The target is a PIN family toxin component of a toxin-antitoxin system from Omnitrophica bacterium.

Target sequence: MKIILDTNVLVSGIFFRSGPPGKIVIAFIEDKIELIITPNILTEYIDVIKRLQHNFPDVNIDQFLNKLLRYSNIHIPNELPFPICRDPKDDKFIACAITSKTKIIVSGDKDLIDISGYHRIEVLKPTQFVSRYLN

Starting minibinder sequence: SEEERRRRTRRLAARLMRITRLLRREEGKEKADEFLSFFVIFLPDASDEDMAELSEFGKEAFQ

All structures here are computed models of binder and target, and the binding outcomes are predictions drawn from them, not measurements.

## Mutant 1: F39Y and F42R

Both mutations sit in the binder's second helix, where Phe39 rests against the target's Ile46, Leu65 and Leu69, and Phe42 against its Asp62 and Leu65. Predicted binding is improved, making this the running best.

Tyr39 hydrogen-bonds to the backbone of target Leu65, while Arg42 forms a hydrogen bond with target Gln53 and a salt bridge with Asp62. The binder's Pro44 also settles against target Asn66. Polar groups probably suit this edge of the hydrophobic surface better than bare rings do, though neither mutation can take sole credit.

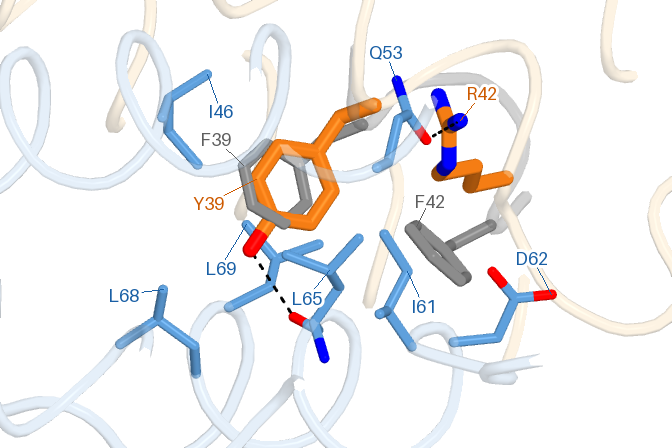
F39Y and F42R, with old side chains in gray, new ones in orange, and target residues including Gln53, Asp62 and Leu65 in blue. Here and below, any dashes link polar atoms that lie close in one sampled model; the discussion ignores those that don't recur across predictions.

## Mutant 2: R15K and E26V

In the binder's first helix, Arg15 lies against target Leu69 and Arg70 and hydrogen-bonds to their backbone and that of Ser72. Binder Glu26 touches target Pro39 and Ile76. The pair is computed to be unfavorable.

Lys15 loses the bond to Ser72 and the packing against Arg70, and Val26 no longer reaches Ile76. Nearby contacts with target Leu42 and Thr43 also thin out. Lysine keeps the charge, but its amine may not span the backbone as arginine's broad guanidinium group does.

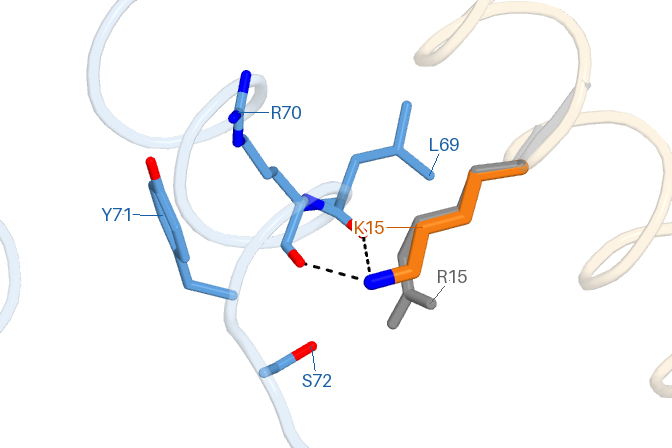
R15K beside target Leu69, Arg70, Tyr71 and Ser72.

## Mutant 3: R15Y and L23Y

Tyrosine replaces both Arg15, with its bonds to the target backbone, and Leu23, which sits against target Pro39, Leu42 and Thr43. Predicted binding is sharply reduced.

The model gives no reliable placement for this binder, so there are no new contacts to interpret. Lost hydrogen bonds at position 15 and crowding at position 23 are both plausible causes.

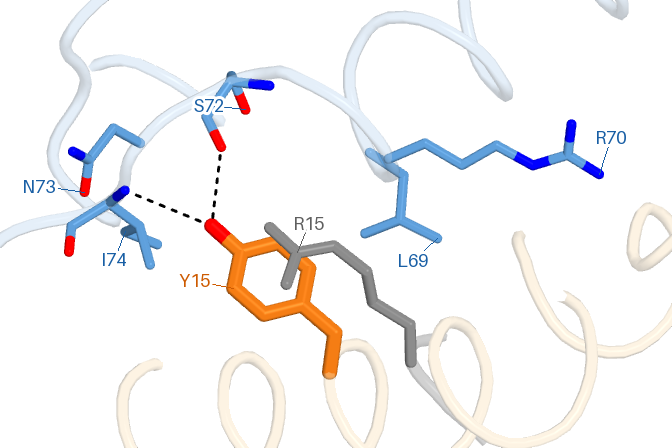
R15Y with target Leu69, Arg70, Ser72 and Ile74.

## Mutant 4: L12A

This mutation trims Leu12, a first-helix residue that leans on the target's Leu69 and Arg70. Predicted binding is essentially unchanged, and the running best keeps its leucine.

Ala12 only grazes Leu69. Since giving up that packing costs so little, position 12 appears to be peripheral.

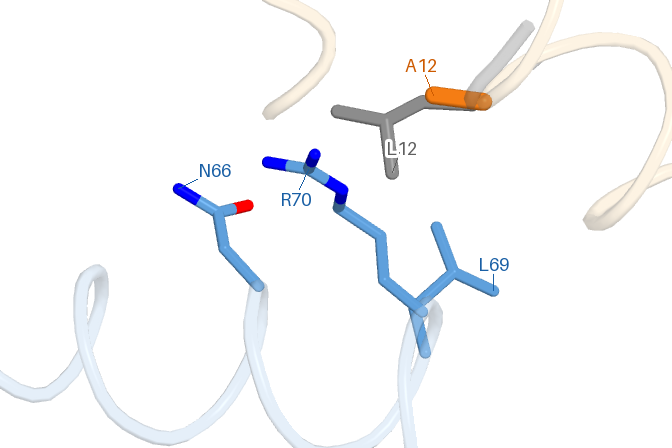
L12A near target Asn66, Leu69 and Arg70.

## Mutant 5: L16I and E27V

On the first helix, Leu16 touches target Leu69, while Glu27 lies across target Pro39, Asn40 and Thr43 and hydrogen-bonds to the threonine. These mutations leave predicted binding about the same and are not carried forward.

Ile16 still meets Leu69, and Val27 keeps Pro39 and Asn40 but loses Thr43. Binder Phe35 and Pro44 also come away from target Ile46 and Asn66, respectively. Unless the mutations offset each other, the glutamate's hydrogen bond seems dispensable.

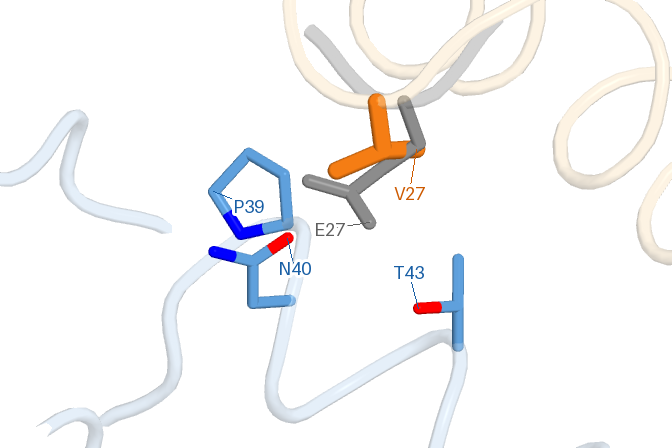
E27V alongside target Pro39, Asn40 and Thr43.

## Mutant 6: E27L and S55R

Glu27, on target Pro39, Asn40 and Thr43, now becomes leucine. Ser55, in the binder's third helix, has no lasting contact with the target. The combination is computed to be favorable, and both mutations join the running best.

Leu27 covers the same target residues without the hydrogen bond, and Arg55 stays out of the interface. Binder Leu22 and Lys31 lose touch with target Pro39 and Thr43, respectively. Leucine may offer a better nonpolar fit than glutamate while reaching farther than valine, but an indirect contribution from Arg55 cannot be excluded.

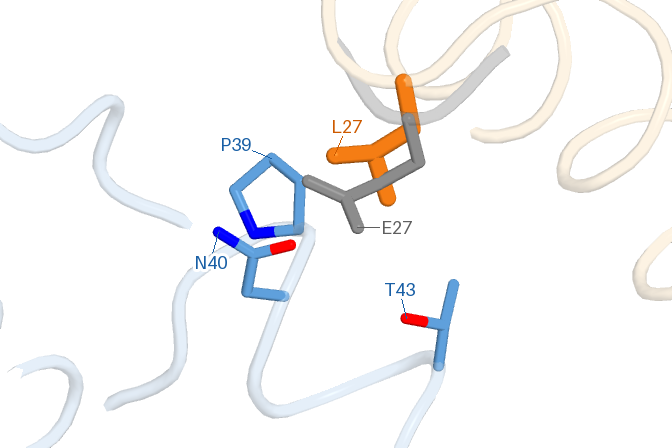
E27L with the target's Pro39, Asn40 and Thr43.

## Mutant 7: P44L

Pro44 sits in the loop after the binder's second helix and touches target Asn66. With leucine there, predicted binding is reduced.

Leu44 finds no stable partner. Binder Arg42 recovers its salt bridge with target Asp62, which has lapsed in the running best, and touches Leu65, but this evidently does not compensate. Proline's rigid ring may hold the loop in a useful shape.

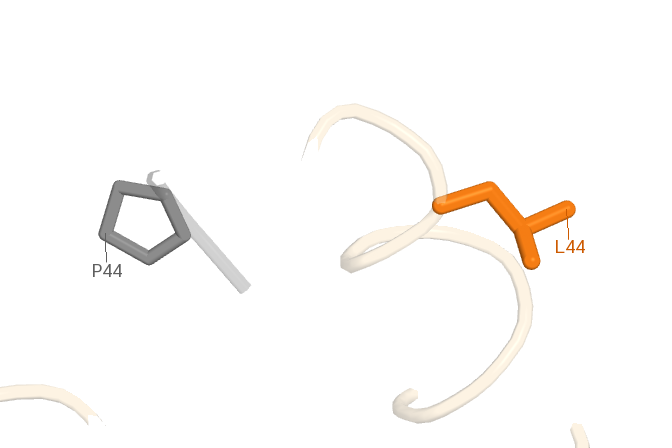
P44L, with the old binder laid onto the new pose and no target residue close enough to draw.

## Mutant 8: A61V

Ala61 lies near the end of the binder's third helix and makes no consistent target contact. Predicted binding is improved, so valine enters the running best.

Val61 does not engage the target either, and the contacts do not explain the gain. Better packing within the binder is one possibility.

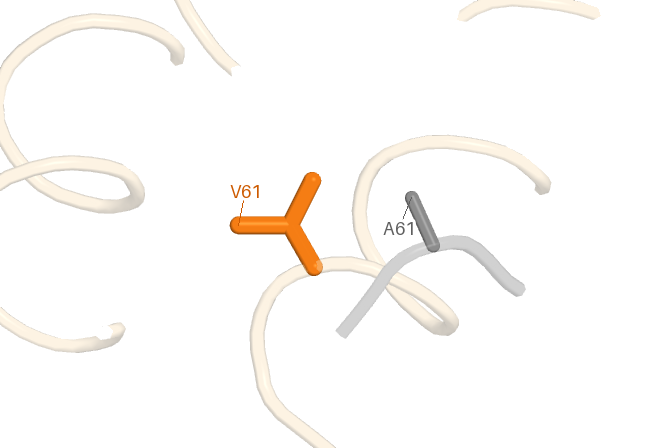
A61V, with no target residue near enough to be shown.

## Mutant 9: R15I and L22F

In the running best, Arg15 bonds to the backbone of target Leu69 and Ser72 and rests against Leu69 and Arg70. Farther along the same helix, Leu22 meets target Ile74 and Ile76. This mutant is computed to be strongly unfavorable.

No dependable bound arrangement emerges. Isoleucine's side chain cannot donate hydrogen bonds, which is a likely cause, and any effect of the bulkier Phe22 cannot be separated from that.

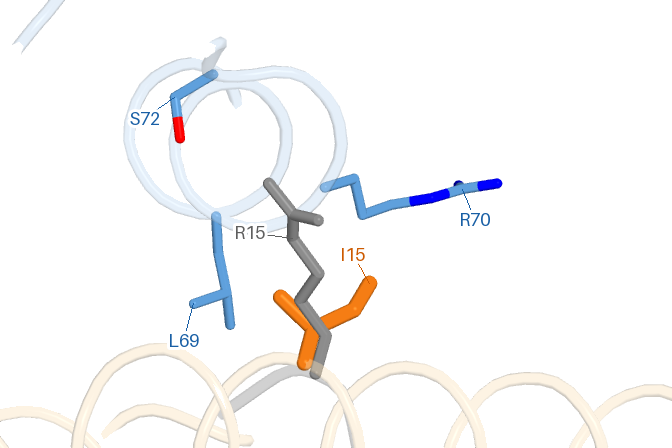
R15I near target Leu69, Arg70 and Ser72, with the mutant laid onto the earlier design's pose.

## Mutant 10: R8E and R42G

Arg8, in the binder's first helix, has no regular target partner, whereas Arg42 hydrogen-bonds to target Gln53. Predicted binding is greatly reduced.

Glu8 gains a salt bridge with target Arg70, but Gly42 merely brushes Asp62. Glycine removes the bond to Gln53 and tends to destabilize helices, so it is the likelier culprit, although it is not tested alone. A new salt bridge does not guarantee a better design.

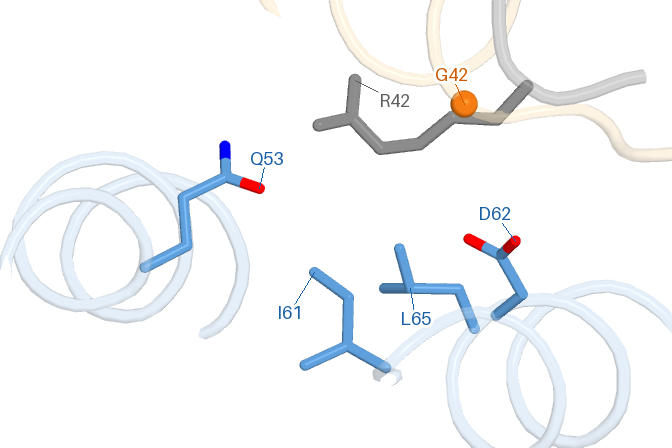
R42G with target Gln53, Ile61, Asp62 and Leu65.

## Mutant 11: F38V and R42G

Both mutations shrink second-helix residues: Phe38, which nestles among target Ile46, Lys50 and Leu65, and Arg42, the partner of target Gln53. The result is computed to be highly unfavorable.

The binder cannot be placed on the target with any certainty. These positions are about a helical turn apart, so shortening both probably strips a continuous stretch of the binding face.

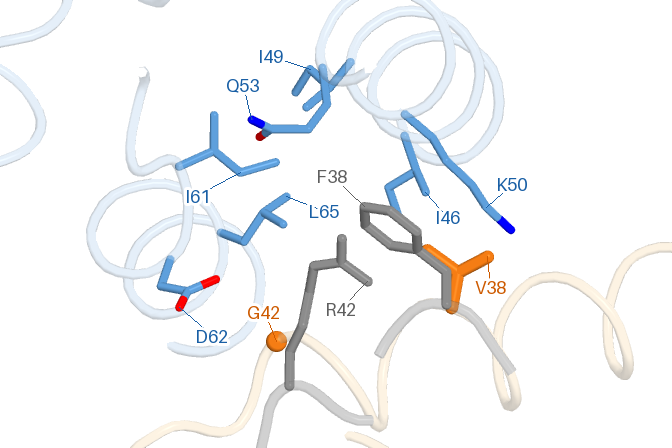
F38V and R42G amid target Ile46, Lys50, Gln53, Asp62 and Leu65.

## Mutant 12: L27M and Y39F

Binder Leu27 covers target Pro39, Asn40 and Thr43. Binder Tyr39 lies against target Ile46, Leu65 and Leu69 and bonds to the Leu65 backbone. Predicted binding is reduced when both are replaced.

Met27 and Phe39 keep the same packing partners, and binder Lys31 regains target Thr43. The clearest loss is the tyrosine's hydrogen bond, which suggests that the hydroxyl matters, though methionine's flexibility may also carry a cost.

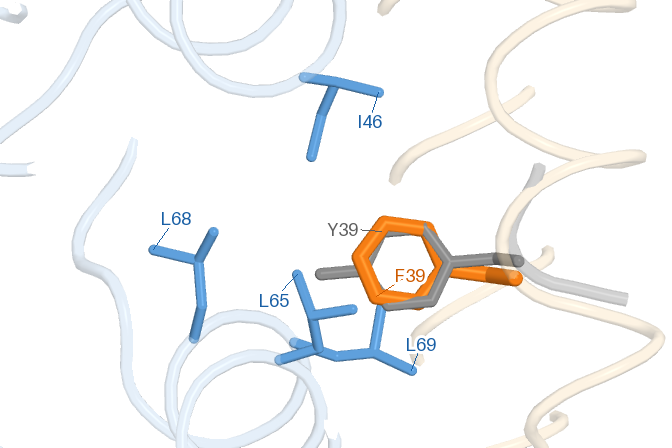
Y39F beside target Ile46, Leu65, Leu68 and Leu69.

## Mutant 13: F38W

This mutation enlarges the ring of binder Phe38, which contacts target Ile46, Lys50 and Leu65. Predicted binding is reduced by a large margin.

Trp38 retains those partners and adds target Ile61, while binder Pro44 picks up target Asn66, so the contacts alone do not account for the drop. Perhaps the larger indole fits only with strain, or buries its polar NH without a partner.

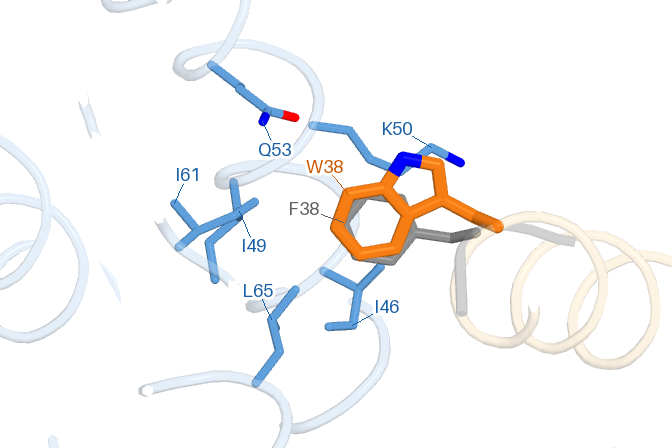
F38W among target Ile46, Lys50, Ile61 and Leu65.

## Mutant 14: R15A and F38I

Alanine replaces Arg15, which bonds to the target backbone at Leu69 and Ser72, and isoleucine replaces Phe38 against target Ile46, Lys50 and Leu65. Together they are computed to be very unfavorable.

Ala15 only packs against Leu69, while Ile38 keeps the ring's partners. Among other shifts, binder Ser37 gains a hydrogen bond to target Lys50, binder Lys31 loses its salt bridge with target Asp47, and binder Tyr39 leaves Ile46. The missing backbone bonds and a poorer fit at position 38 could both contribute.

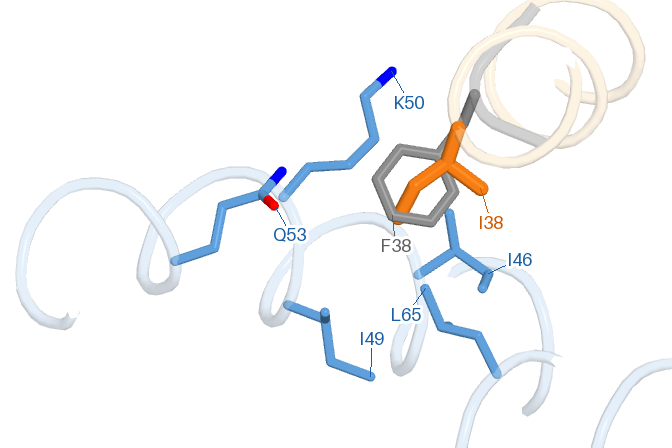
F38I with target Ile46, Ile49, Lys50 and Leu65.

## Mutant 15: L27E and Y39F

These mutations restore the starting residues in place of Leu27, on target Pro39, Asn40 and Thr43, and Tyr39, bonded to target Leu65. The double reversion is computed to be unfavorable.

Glu27 recovers its hydrogen bond to Thr43, and binder Leu22 and Lys31 return to target Pro39 and Thr43, respectively. Phe39 keeps its packing but loses the backbone bond. As in mutant 12, the result points to the value of Leu27 and Tyr39 together without dividing the credit.

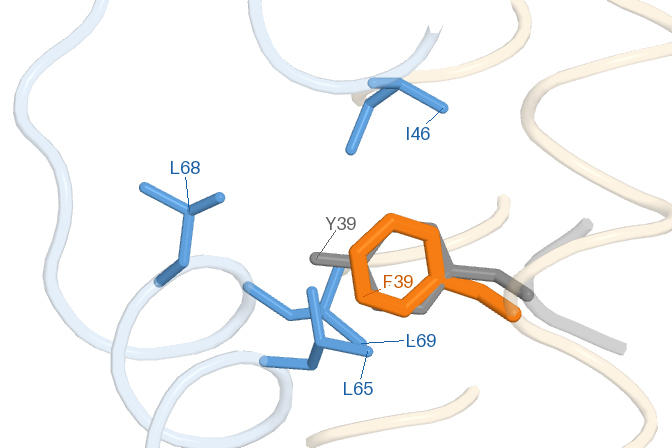
Y39F with the target's Ile46, Leu65 and Leu69.

## Mutant 16: L12F and R15T

Binder Leu12 and Arg15 both rest on target Leu69 and Arg70, with the arginine also supplying its backbone hydrogen bonds. Here predicted binding is reduced.

Phe12 extends to target Asn66, while Thr15 only touches Leu69. Binder Ile19 and Phe35 also close on Leu69, and Arg42 forms a salt bridge with target Asp62. These additions may soften the loss of Arg15 without making up for it.

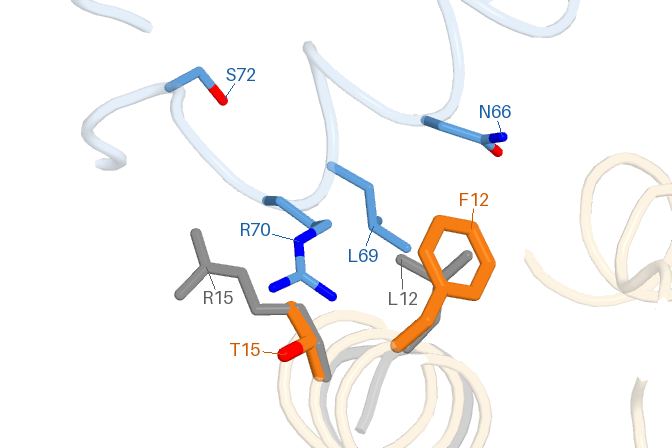
L12F and R15T near target Asn66, Leu69, Arg70 and Ser72.

## Mutant 17: Y39L and R42G

On the second helix, Tyr39 contacts target Ile46, Leu65 and Leu69, and Arg42 reaches target Gln53. Replacing them leaves predicted binding severely reduced.

The modeled complex is too uncertain to show contacts. Neither new side chain can make the old hydrogen bonds to Leu65 and Gln53, and glycine may also loosen the helix.

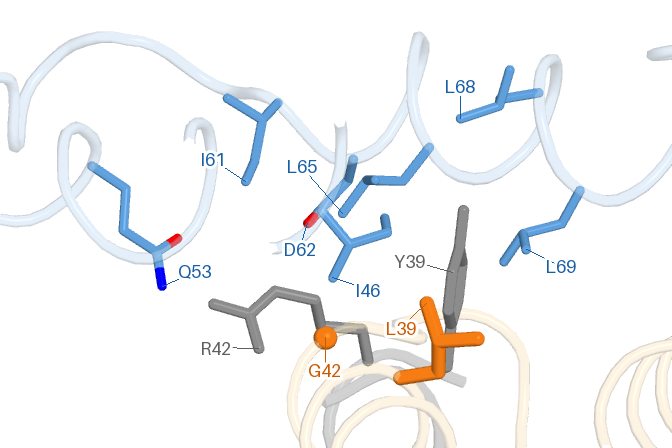
Y39L and R42G with target Ile46, Gln53, Asp62, Leu65 and Leu69.

## Mutant 18: R15I

Only Arg15 changes, the binder residue that lies along target Leu69 and Arg70 and bonds to the backbone of Leu69 and Ser72. The mutation is computed to be strongly unfavorable.

No trustworthy binding position is found, probably because a short nonpolar side chain cannot replace those hydrogen bonds. R15I alone is therefore enough to produce a loss like that of mutant 9.

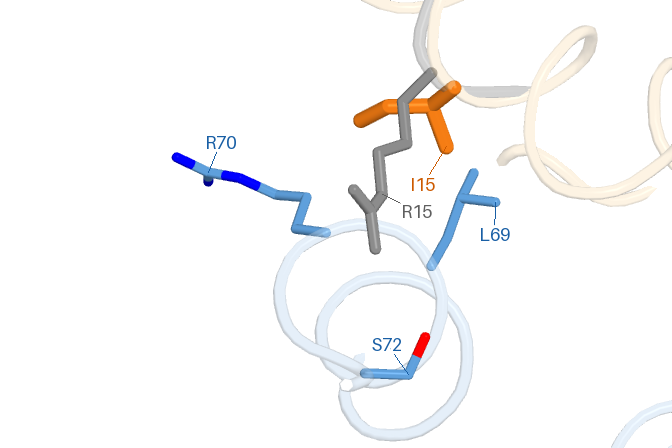
R15I beside target Leu69, Arg70 and Ser72, with the mutant superimposed on the earlier design's pose.

## What the predictions favor

The best design overall is mutant 8, carrying E27L, F39Y, F42R, S55R and A61V. Its predicted binding is greatly improved over the start, and its interface is modeled with confidence.

Final sequence: SEEERRRRTRRLAARLMRITRLLRRELGKEKADEFLSFYVIRLPDASDEDMAELREFGKEVFQ

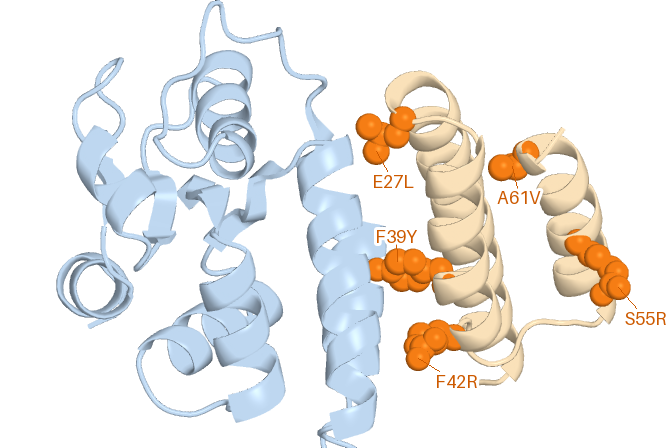
The whole final complex, with the target in pale blue, the binder in pale orange and side chains that differ from the start as orange spheres.

The predictions favor a binder that covers the target's hydrophobic surface around Ile46, Leu65 and Leu69 and makes hydrogen bonds along its edges. On the first helix, that means arginine at position 15 to reach the target backbone, with nonpolar residues at 16, 19, 22 and 23 supplying packing. Leucine appears to suit position 27, while position 12 tolerates alanine.

On the second helix, they favor phenylalanine at 38, tyrosine at 39 and arginine at 42, though the evidence for the last two comes from paired mutations. Proline at 44 and valine at 61 are also preferred, possibly for their effects on the binder's own shape.

The changes to avoid are replacing Arg15, resizing Phe38, removing the Tyr39 hydroxyl and putting glycine at position 42. Every mutant with one of these changes has reduced predicted binding, even when it gains contacts elsewhere.